# Refining an antibody Fv against a DUF7793 protein from Saprospira grandis

The antibody covers a surface formed by a helix, the loop that follows it and a neighboring loop, where small hydrophobic patches lie among charged side chains. This surface belongs to a DUF7793 domain-containing protein from Saprospira grandis, and the sequence shown may be just one domain of it.

Target: MDCGHLSFIANSNIILLRIEANYYMEQADSLSVRKNLRILAAQKESPVYLLVDMRQIKGASAAGRKVFADKEEPLAEVCALWVKSPLSKLLGNFLLGINKPVFPAAVFKQKEKAIAWIQEQIKE

Starting Fv: VH: QVQLQESGPGLVKPSETLSLTCTVSGGSIDDYYLSWIRQPPGKGLEWIGYIFDSEFARYNPSLKSRVTISVDTAKNQFSLNLNSVTAADTAVYYCARTRYPLFLRAYYRYRTDVWGQGTPVTVSS VL: DIVMTQSPLSLPVTPGEPASMSCRSSQSLSHRHWGNRLDWYLQKPGQSPQLLIYLASKRASGVSDRFSGSGSGTNFTLKISRVEAEDVGVYYCMQSRQRIRTFGPGTKVDIK

Predicted starting complex, target first:
């Protein structure tokens, strides 16, 4: 995927999506993420949990953001958005707030807090 | 509305390869389990195998040495090849497209099964 | 492989009355996340199989509420609260707990 890379966080079903620096997400990019996550979920026959490193993202189109909040075609069981600055945090909140997804989603400044939050969602 | 249709020869000689194709119209084959199932005359259903999204396949252990399932995404089709057939392979062959739940929260309404009509295949000399 | 058995193999029924049939598996079908990975199919005479119940108890879209599934682990039951003539056919259970799927032998439901 041109927009970033998927990798498992060790010994878990938590998948890290690292978005490329200065990348602008279009709908096709978001749909590609969805496709790859579904392949991984089917291979594990288990829910997957998404951590998005968007600290260096340039932006995302309205159509690209809608894919992340689609109630009929969810990306993951939960989604944590990892941001760096107040501006990227505002973008993260905007991305999820308008389309309020059917799955838990939240924004974090620290990777460790995002992972801990995902782990709490798994236990719930 | 999604429809599946099996096609292929109805008569195959022993020791030859049975080749069947399932054409999917009105819907996608991406993000689905694409399966073959057969039913010998007067007997129950036997699962042959599936392929998921052109990425991985699983086969009935009793058949796995002889069976291959493949996908042609350009034609929206998937196929069954069964090598070295005998009279025991005489059956009606069904294709099916299934979406299983992948998420706990809202995905249960996406369980869908669409089956073809079935195609009879006789293995005879 | 998980071996599936069904009983009875033949079930004569009278329209308007309830009917019940069983499915048993050689290993637990319980999944940590999904519950019990057991499906029920009906094959009417001359037709392809159709999904009735998935995850042991969830009705497929368009399936009458006369059908209900129950059970857990290795023992499962399909019930028809009030049999209709169109319910005639063979009922198969199938497990999807393992990547290698297996069907039961079927319960043939006929009018007496």
């Amino acid at each position: 995927m041109d927009c970033g890379h998927l990798s498992f966080i060790a010994n878990s079903n938590i998948i890290l999506l690292r978005i490329e620096a200065n990348y602008y997400m279009e709908q096709a990019d978001s749909l590609s993420v969805r496709k790859n996550l579904r392949i991984l979920a089917a291979q594990k026959e288990s829910p997957v949990y998404l951590l998005v490193d968007m600290r260096q993202i340039k932006g995302a189109s309205a159509a690209g953001r809608k894919v992340f909040a689609d109630k009929e075609e969810p990306l993951a069981e939960v989604c944590a958005l990892w941001v760096k600055s107040p501006l990227s945090k505002l973008l993260g909140n905007f991305l999820l707030g308008i389309n309020k997804p059917v799955f838990p989603a939240a924004v974090f400044k620290q990777k460790e807090k995002a992972i801990a939050w995902i782990q709490e969602q798994i236990k719930e | 509305q999604v429809q599946l249709q099996e096609s292929g020869p109805g008569l195959v000689k022993p020791s030859e390869t049975l080749s069947l194709t399932c054409t999917v119209s009105g819907g996608s084959i991406d993000d689905y389990y694409l399966s073959w199932i057969r039913q010998p005359p007067g007997k129950g259903l036997e699962w042959i195998g599936y392929i998921f999204d052109s990425e991985f396949a699983r086969y009935n252990p009793s058949l796995k040495s002889r069976v291959t399932i493949s996908v042609d995404t350009a034609k929206n089709q998937f196929s069954l090849n069964l090598n070295s057939v005998t009279a025991a392979d005489t059956a009606v062959y069904y294709c099916a497209r299934t979406r299983y739940p992948l998420f706990l929260r809202a995905y249960y309404r996406y369980r869908t099964d669409v089956w073809g009509q079935g195609t009879p295949v006789t293995v005879s000399s | 492989d998980i071996v599936m058995t069904q009983s009875p193999l033949s079930l004569p029924v009278t329209p308007g009355e309830p009917a019940s049939m069983s499915c048993r598996s050689s290993q637990s079908l319980s999944h940590r996340h999904w519950g019990n990975r057991l499906d029920w199919y009906l094959q009417k005479p001359g037709q392809s199989p159709q999904l009735l119940i998935y995850l042991a108890s969830k009705r497929a879209s368009g399936v009458s509420d006369r059908f209900s599934g129950s059970g857990s682990g290795t023992n499962f039951t399909l019930k028809i609260s009030r049999v209709e003539a169109e319910d005639v056919g063979v009922y198969y259970c199938m497990q999807s707990r393992q990547r290698i799927r297996t069907f039961g032998p079927g319960t043939k439901v006929d009018i007496k």

Residues are numbered sequentially along each chain, with no antibody numbering scheme. Every structure and every effect on binding described here comes from computational prediction, and none has been measured.

In the starting model, heavy-chain F52, D53, E55 and F56 lie against the target helix at I39, A42 and Q43, while heavy-chain D31 pairs with target R38. The light chain meets target Q43 through P47, and the long third heavy-chain loop, CDR-H3, reaches target P74 through E77. Each mutant is built from, and compared with, the best design so far, called the working design.

## 1. Light-chain position 33

Changing H to L at light-chain position 33, in CDR-L1, is predicted to be tolerated, with about the same rank. The histidine rests against target P47, and leucine does likewise, as suits a nonpolar proline ring. Nearby, light-chain H31 loses its hydrogen bond to the backbone of target E45. With nothing gained overall, histidine stays.

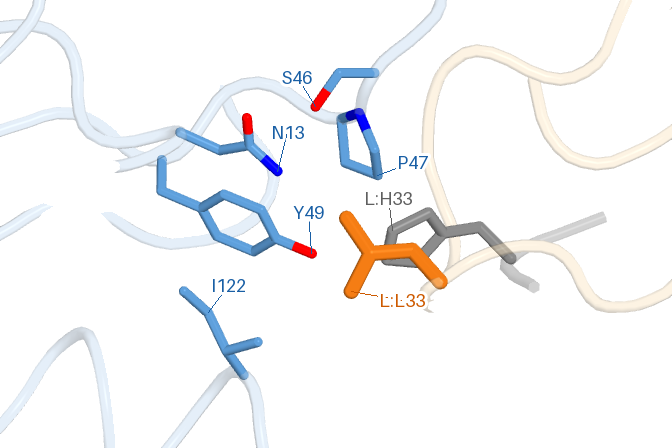
Light-chain H to L at position 33, with the old side chain in gray, the new one in orange and target N13, S46, P47, Y49 and I122 in blue. In every panel, a dashed line is a polar contact in that particular model; some don't hold up in repeat predictions, and the text doesn't count them.

## 2. Heavy-chain position 53

With D changed to I at heavy-chain position 53, in CDR-H2, the mutant is predicted to bind worse. The aspartate touches target I39, so a hydrophobic replacement might seem a natural match, but the model cannot place this mutant with confidence. Target K35 and R38 are close by, and a negative charge may suit that neighborhood better. Aspartate is retained.

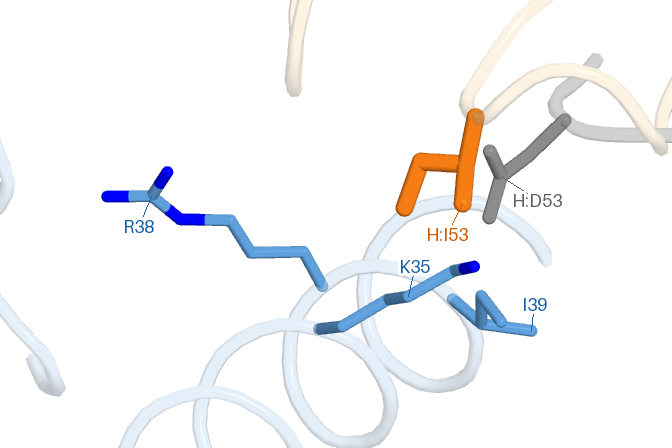
Heavy-chain D to I at position 53, beside target K35, R38 and I39.

## 3. Heavy-chain position 106

A to M at heavy-chain position 106, in CDR-H3, scores level with the working design. Alanine has no consistent contact, whereas the longer methionine reaches target P74, V102 and F103. Light-chain H33 also gains packing and a hydrogen bond with target Y49. Extra contacts need not improve a prediction, and the change is left behind.

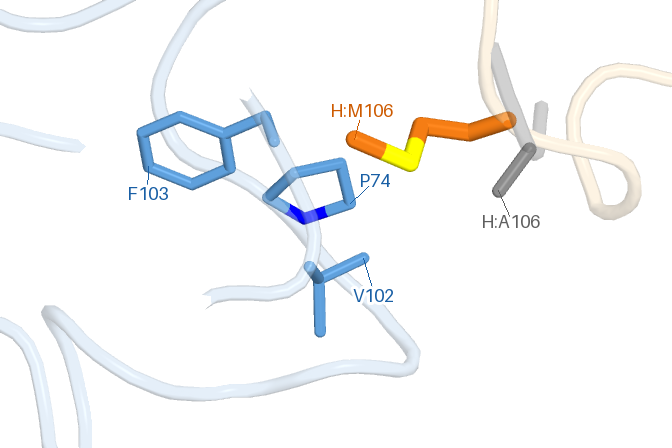
Heavy-chain A to M at position 106, with target P74, V102 and F103.

## 4. Light-chain position 99

Changing R to E at light-chain position 99, in CDR-L3, is predicted to be advantageous. The arginine donates a hydrogen bond to the backbone of target Q43, while glutamate only grazes target Q43 and E45, so the contacts do not explain the gain. Removing a positive charge near target K44 is one possible reason. The working design now carries light-chain E99.

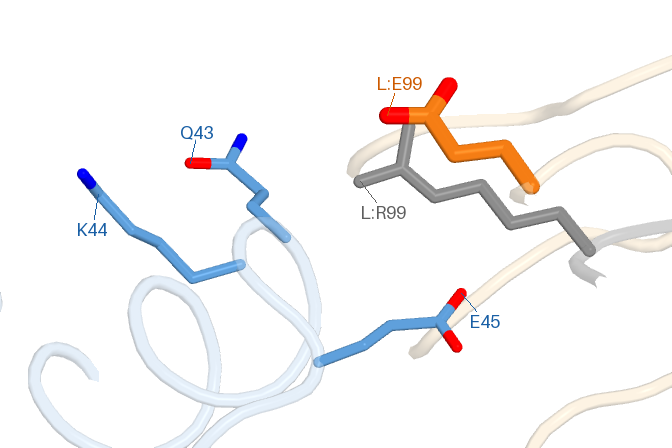
Light-chain R to E at position 99, next to target Q43, K44 and E45.

## 5. Heavy-chain position 56

F to P at heavy-chain position 56, in CDR-H2, ranks far lower. The phenylalanine ring lies over target A42 and Q43, and the proline mutant has no reliable pose. Proline both removes the broad ring and restricts the backbone, so lost packing, a distorted loop or both could be responsible. Phenylalanine stays.

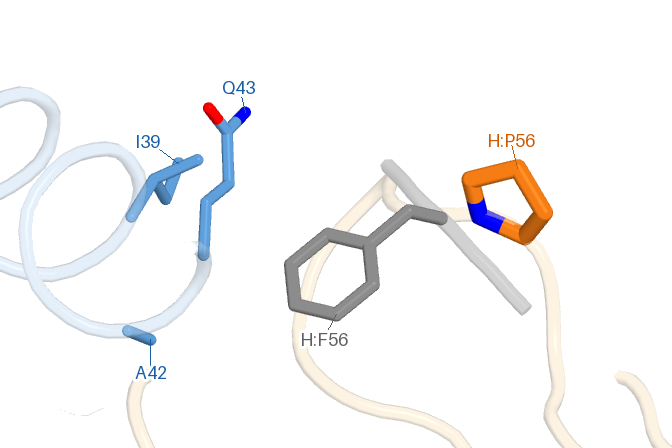
Heavy-chain F to P at position 56, facing target I39, A42 and Q43.

## 6. Light-chain position 99

The mutant with E changed to F at light-chain position 99 scores above the working design. Where glutamate hardly reaches the target, phenylalanine lies against target K44 and E45. Charged residues have nonpolar stems, and a ring can plausibly cover these without bringing a charge of its own.

Heavy-chain R58 gains a hydrogen bond to the backbone of target Q43. Meanwhile, heavy-chain L104 loses touch with target P47, and light-chain H31 gives up its bond to the backbone of target E45. Light-chain F99 is carried forward.

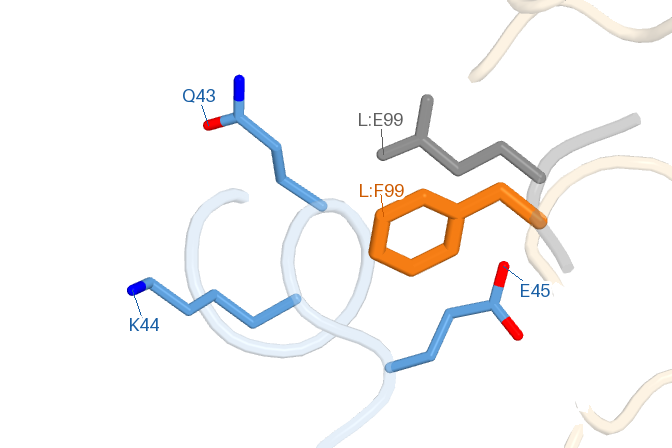
Light-chain E to F at position 99, with target Q43, K44 and E45.

## 7. Heavy-chain position 103

F to M at heavy-chain position 103, in CDR-H3, is predicted to be harmless but no better. Phenylalanine spans target P74, L75, A76 and E77, and methionine covers all of these except L75. Heavy-chain L104 regains target P47, while heavy-chain Y33 stops packing against target A42. An aromatic ring appears dispensable here, though the working design keeps it.

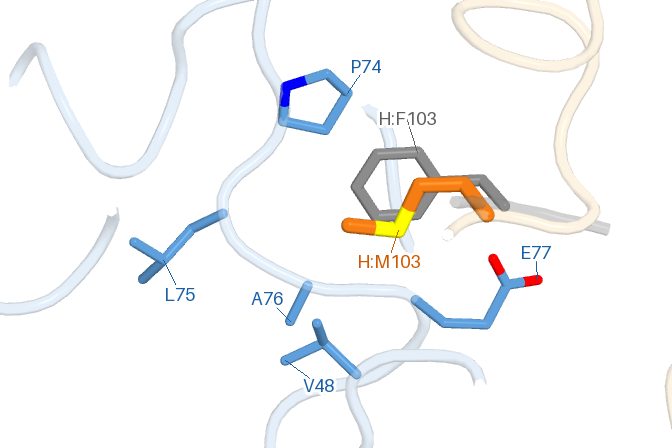
Heavy-chain F to M at position 103, near target V48 and P74 through E77.

## 8. Light-chain position 37

Changing R to N at light-chain position 37, in CDR-L1, is predicted to be severely damaging. In the working design this arginine forms a salt bridge with target E45. Asparagine is shorter and neutral, and the mutant cannot be positioned with any certainty. The result suggests that E45 needs a positive partner with enough reach, and arginine remains.

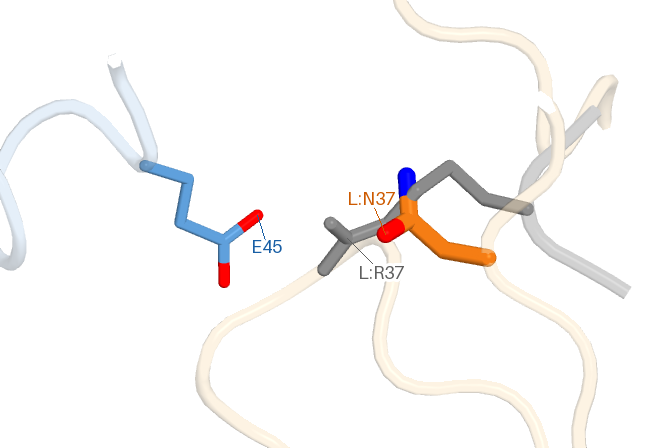
Light-chain R to N at position 37, opposite target E45.

## 9. Heavy-chain position 109 and light-chain position 33

Combining R to H at heavy-chain position 109 with H to L at light-chain position 33 leaves the rank about unchanged. Heavy-chain R109, in CDR-H3, sits near the similarly charged target R38, while its histidine replacement has no lasting contact.

Light-chain H33 now packs against target P47 and Y49 and hydrogen-bonds to Y49. Leucine keeps the packing and adds target N13, but cannot make that bond. Heavy-chain L104 also recovers target P47. Any relief of repulsion brings no net benefit in this pairing, and neither change is kept.

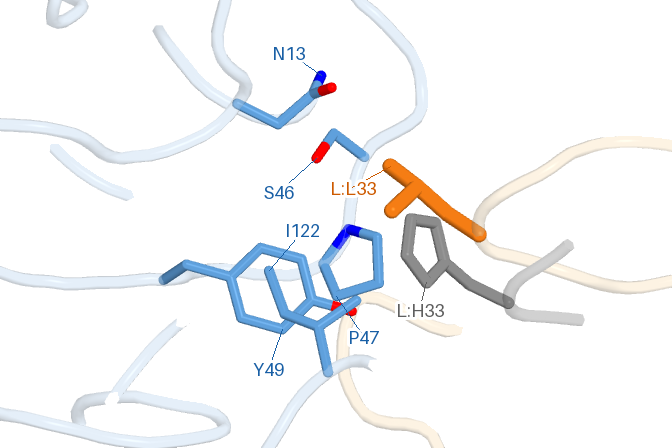
Light-chain H to L at position 33, among target N13, S46, P47, Y49 and I122.

## 10. Heavy-chain position 33

Y to T at heavy-chain position 33, in CDR-H1, scores far below the working design. Tyrosine presses against target A42 and hydrogen-bonds to its backbone, whereas the threonine mutant yields no trustworthy pose. Threonine also has a hydroxyl, but probably holds it too close to its own backbone to bridge the gap. Tyrosine is retained.

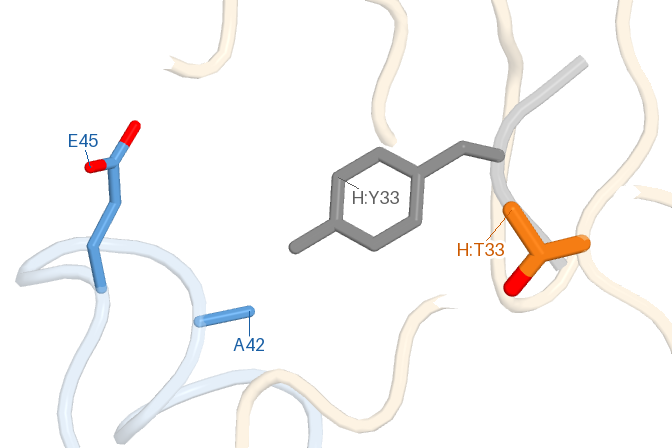
Heavy-chain Y to T at position 33, with target A42 and E45.

## 11. Heavy-chain positions 103 and 109

Together, F to L at heavy-chain position 103 and R to V at heavy-chain position 109 are predicted to be harmful. Leucine keeps target P74, A76 and E77 but loses L75. Valine removes the positive charge near target R38 and touches target P74.

However, heavy-chain R99 now sits close to target R38, and heavy-chain D53 loses a salt bridge with target K35. Light-chain H33 gains a hydrogen bond to target N13. A poorer charge arrangement along the helix could explain the drop, but neither change can be blamed alone. Both are discarded.

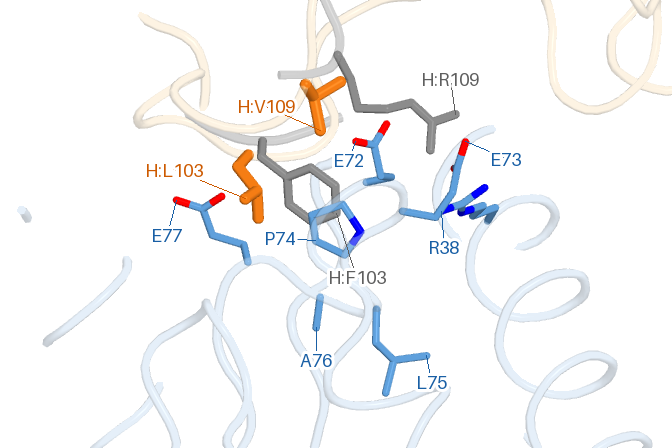
Heavy-chain F to L at position 103 and R to V at position 109, with target R38 and E72 through E77.

## 12. Heavy-chain positions 103 and 104

The mutant with F to I at heavy-chain position 103 and L to R at heavy-chain position 104 is predicted to bind better. Isoleucine covers target P74, A76 and E77, giving up L75. At position 104, leucine packs against target E77 and hydrogen-bonds to it through the backbone. Arginine preserves both interactions, adds a salt bridge with E77 and rests against target P47.

Heavy-chain L102 gains packing with target A41 and V48, and heavy-chain Y110 bonds to the backbone of target E72, although heavy-chain Y33 no longer packs against target A42. The salt bridge is an attractive explanation, but the arginine is never tested alone, so the credit belongs to the pair. Both changes enter the working design.

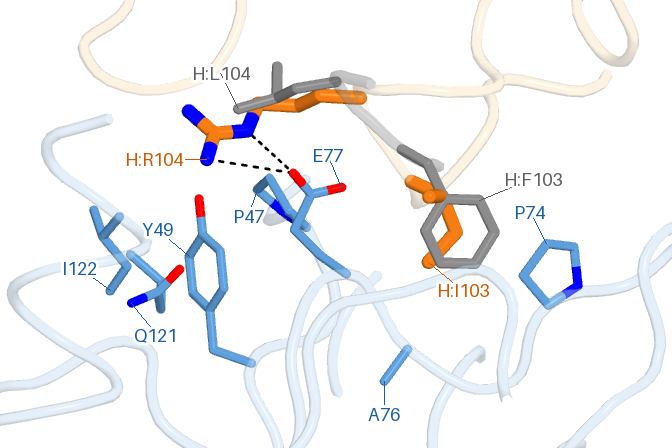
Heavy-chain F to I at position 103 and L to R at position 104, near target P47, Y49, P74, A76 and E77.

## 13. Heavy-chain position 52

F to Y at heavy-chain position 52, in CDR-H2, ranks lower. Both rings pack against target I39 and A42. Elsewhere, heavy-chain Y33 loses its hydrogen bond to the backbone of target A42, and heavy-chain L102 leaves target V48.

New contacts do not compensate: heavy-chain R99 pairs with target E73, heavy-chain I103 reaches target V48, and heavy-chain R105 touches target F103. The added hydroxyl may unsettle the fit against a nonpolar patch. Phenylalanine stays.

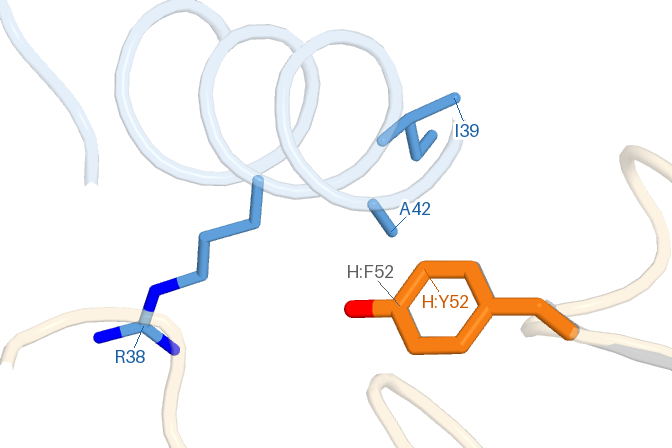
Heavy-chain F to Y at position 52, against target R38, I39 and A42.

## 14. Light-chain position 101

Changing R to K at light-chain position 101, in CDR-L3, is predicted to be damaging. Either residue forms a salt bridge with target E45, and the mutant adds one between heavy-chain R99 and target E73. The contacts therefore give no clear reason for the drop. Arginine's flat guanidinium group may hold a carboxylate in a better geometry than lysine's amine, and it is kept.

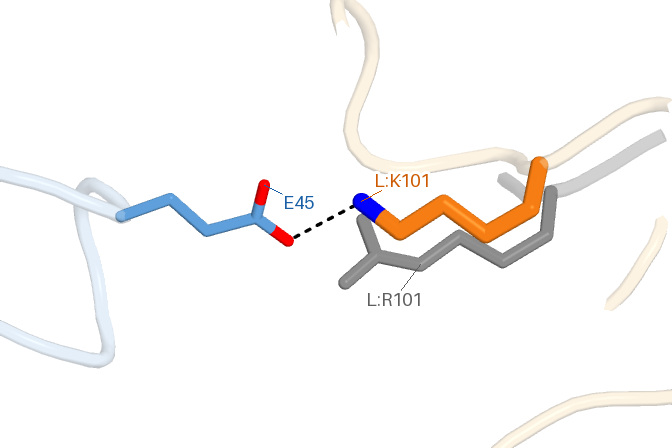
Light-chain R to K at position 101, beside target E45.

## 15. Heavy-chain position 31

With D changed to G at heavy-chain position 31, in CDR-H1, the mutant scores below the working design. By now the aspartate only brushes target R38, and glycine makes no consistent contact. Heavy-chain L102 also loses target V48. Aspartate may offer longer-range attraction to the basic helix, or glycine may loosen the loop. The change is not adopted.

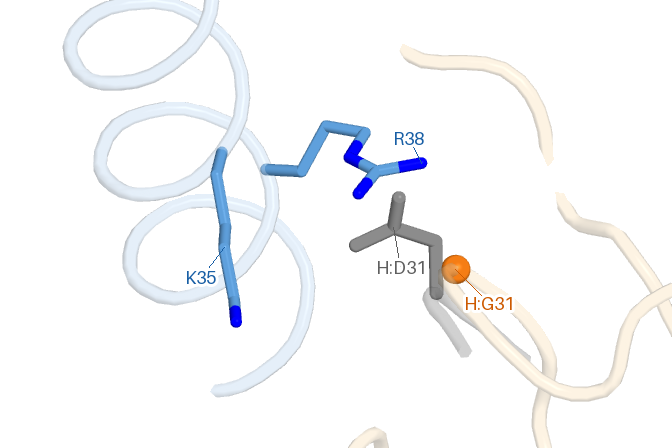
Heavy-chain D to G at position 31, near target K35 and R38.

## 16. Light-chain position 101

R to P at light-chain position 101 is predicted to bind far worse. The salt bridge from this position to target E45 disappears, proline finds no stable contact, and the pose shifts. Light-chain R97 pairs with target E45 instead, light-chain H31 bonds to that residue's backbone, and heavy-chain R99 pairs with target E73.

Along the helix, heavy-chain Y33 and F52 lose their contacts with target A42, and heavy-chain E55 leaves target I39. Taken with the lysine mutant, this suggests that arginine helps hold the Fv in position, although proline may also distort the loop. Arginine remains.

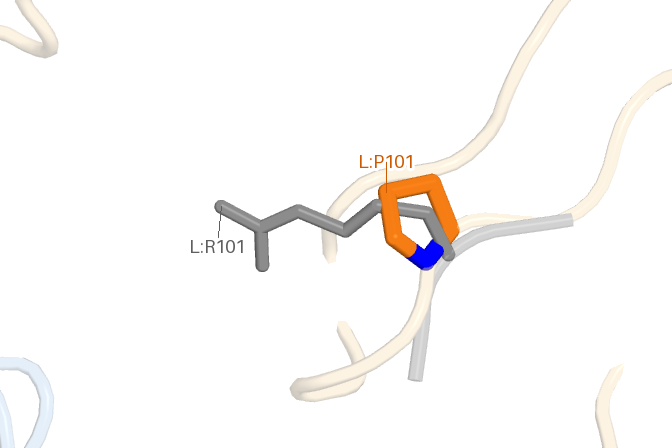
Light-chain R to P at position 101, with the old binder laid onto the new pose and no target residue close enough to be drawn.

## The resulting design

The best design overall is the one from mutant 12. It carries R to F at light-chain position 99, F to I at heavy-chain position 103 and L to R at heavy-chain position 104. It ranks far higher than the starting Fv, and its predicted interface is moderately confident.

Final Fv: VH: QVQLQESGPGLVKPSETLSLTCTVSGGSIDDYYLSWIRQPPGKGLEWIGYIFDSEFARYNPSLKSRVTISVDTAKNQFSLNLNSVTAADTAVYYCARTRYPLIRRAYYRYRTDVWGQGTPVTVSS VL: DIVMTQSPLSLPVTPGEPASMSCRSSQSLSHRHWGNRLDWYLQKPGQSPQLLIYLASKRASGVSDRFSGSGSGTNFTLKISRVEAEDVGVYYCMQSRQFIRTFGPGTKVDIK

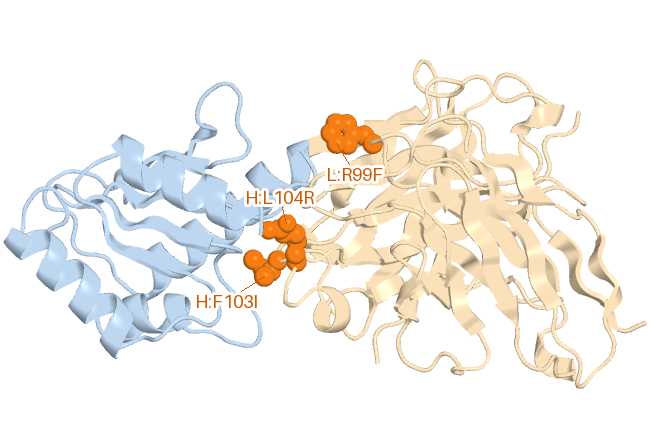
The whole final complex, with the target in pale blue, the binder in pale orange and side chains that differ from the start as orange spheres.

## What the predictions favor on this target

Target E45 is a focus of the modelled interface. The predictions favor arginines at light-chain positions 37 and 101 to pair with it, and heavy-chain Y50 adds a hydrogen bond. Beside them, phenylalanine at light-chain position 99 covers target Q43 through E45 and ranks above either charged residue tried.

Along the target helix, I39, A42 and Q43 suit aromatic packing from heavy-chain F52 and F56, with heavy-chain Y33 reaching the backbone of A42. Aspartates are favored at heavy-chain positions 31 and 53, near target K35 and R38.

At target P74 through E77, the preferred combination is hydrophobic I103 and positive R104 on the heavy chain, with neighboring L102 fitting against target R38, A41 and V48. Light-chain H33 and W34 cover target P47, and leucine is tolerated in place of that histidine.

The predictions argue against replacing the arginines around target E45, shortening heavy-chain Y33, adding a hydroxyl to heavy-chain F52 or removing the aspartates near the helix. Proline is strongly disfavored at heavy-chain position 56 and light-chain position 101. They favor preserving these anchors over simply collecting more contacts.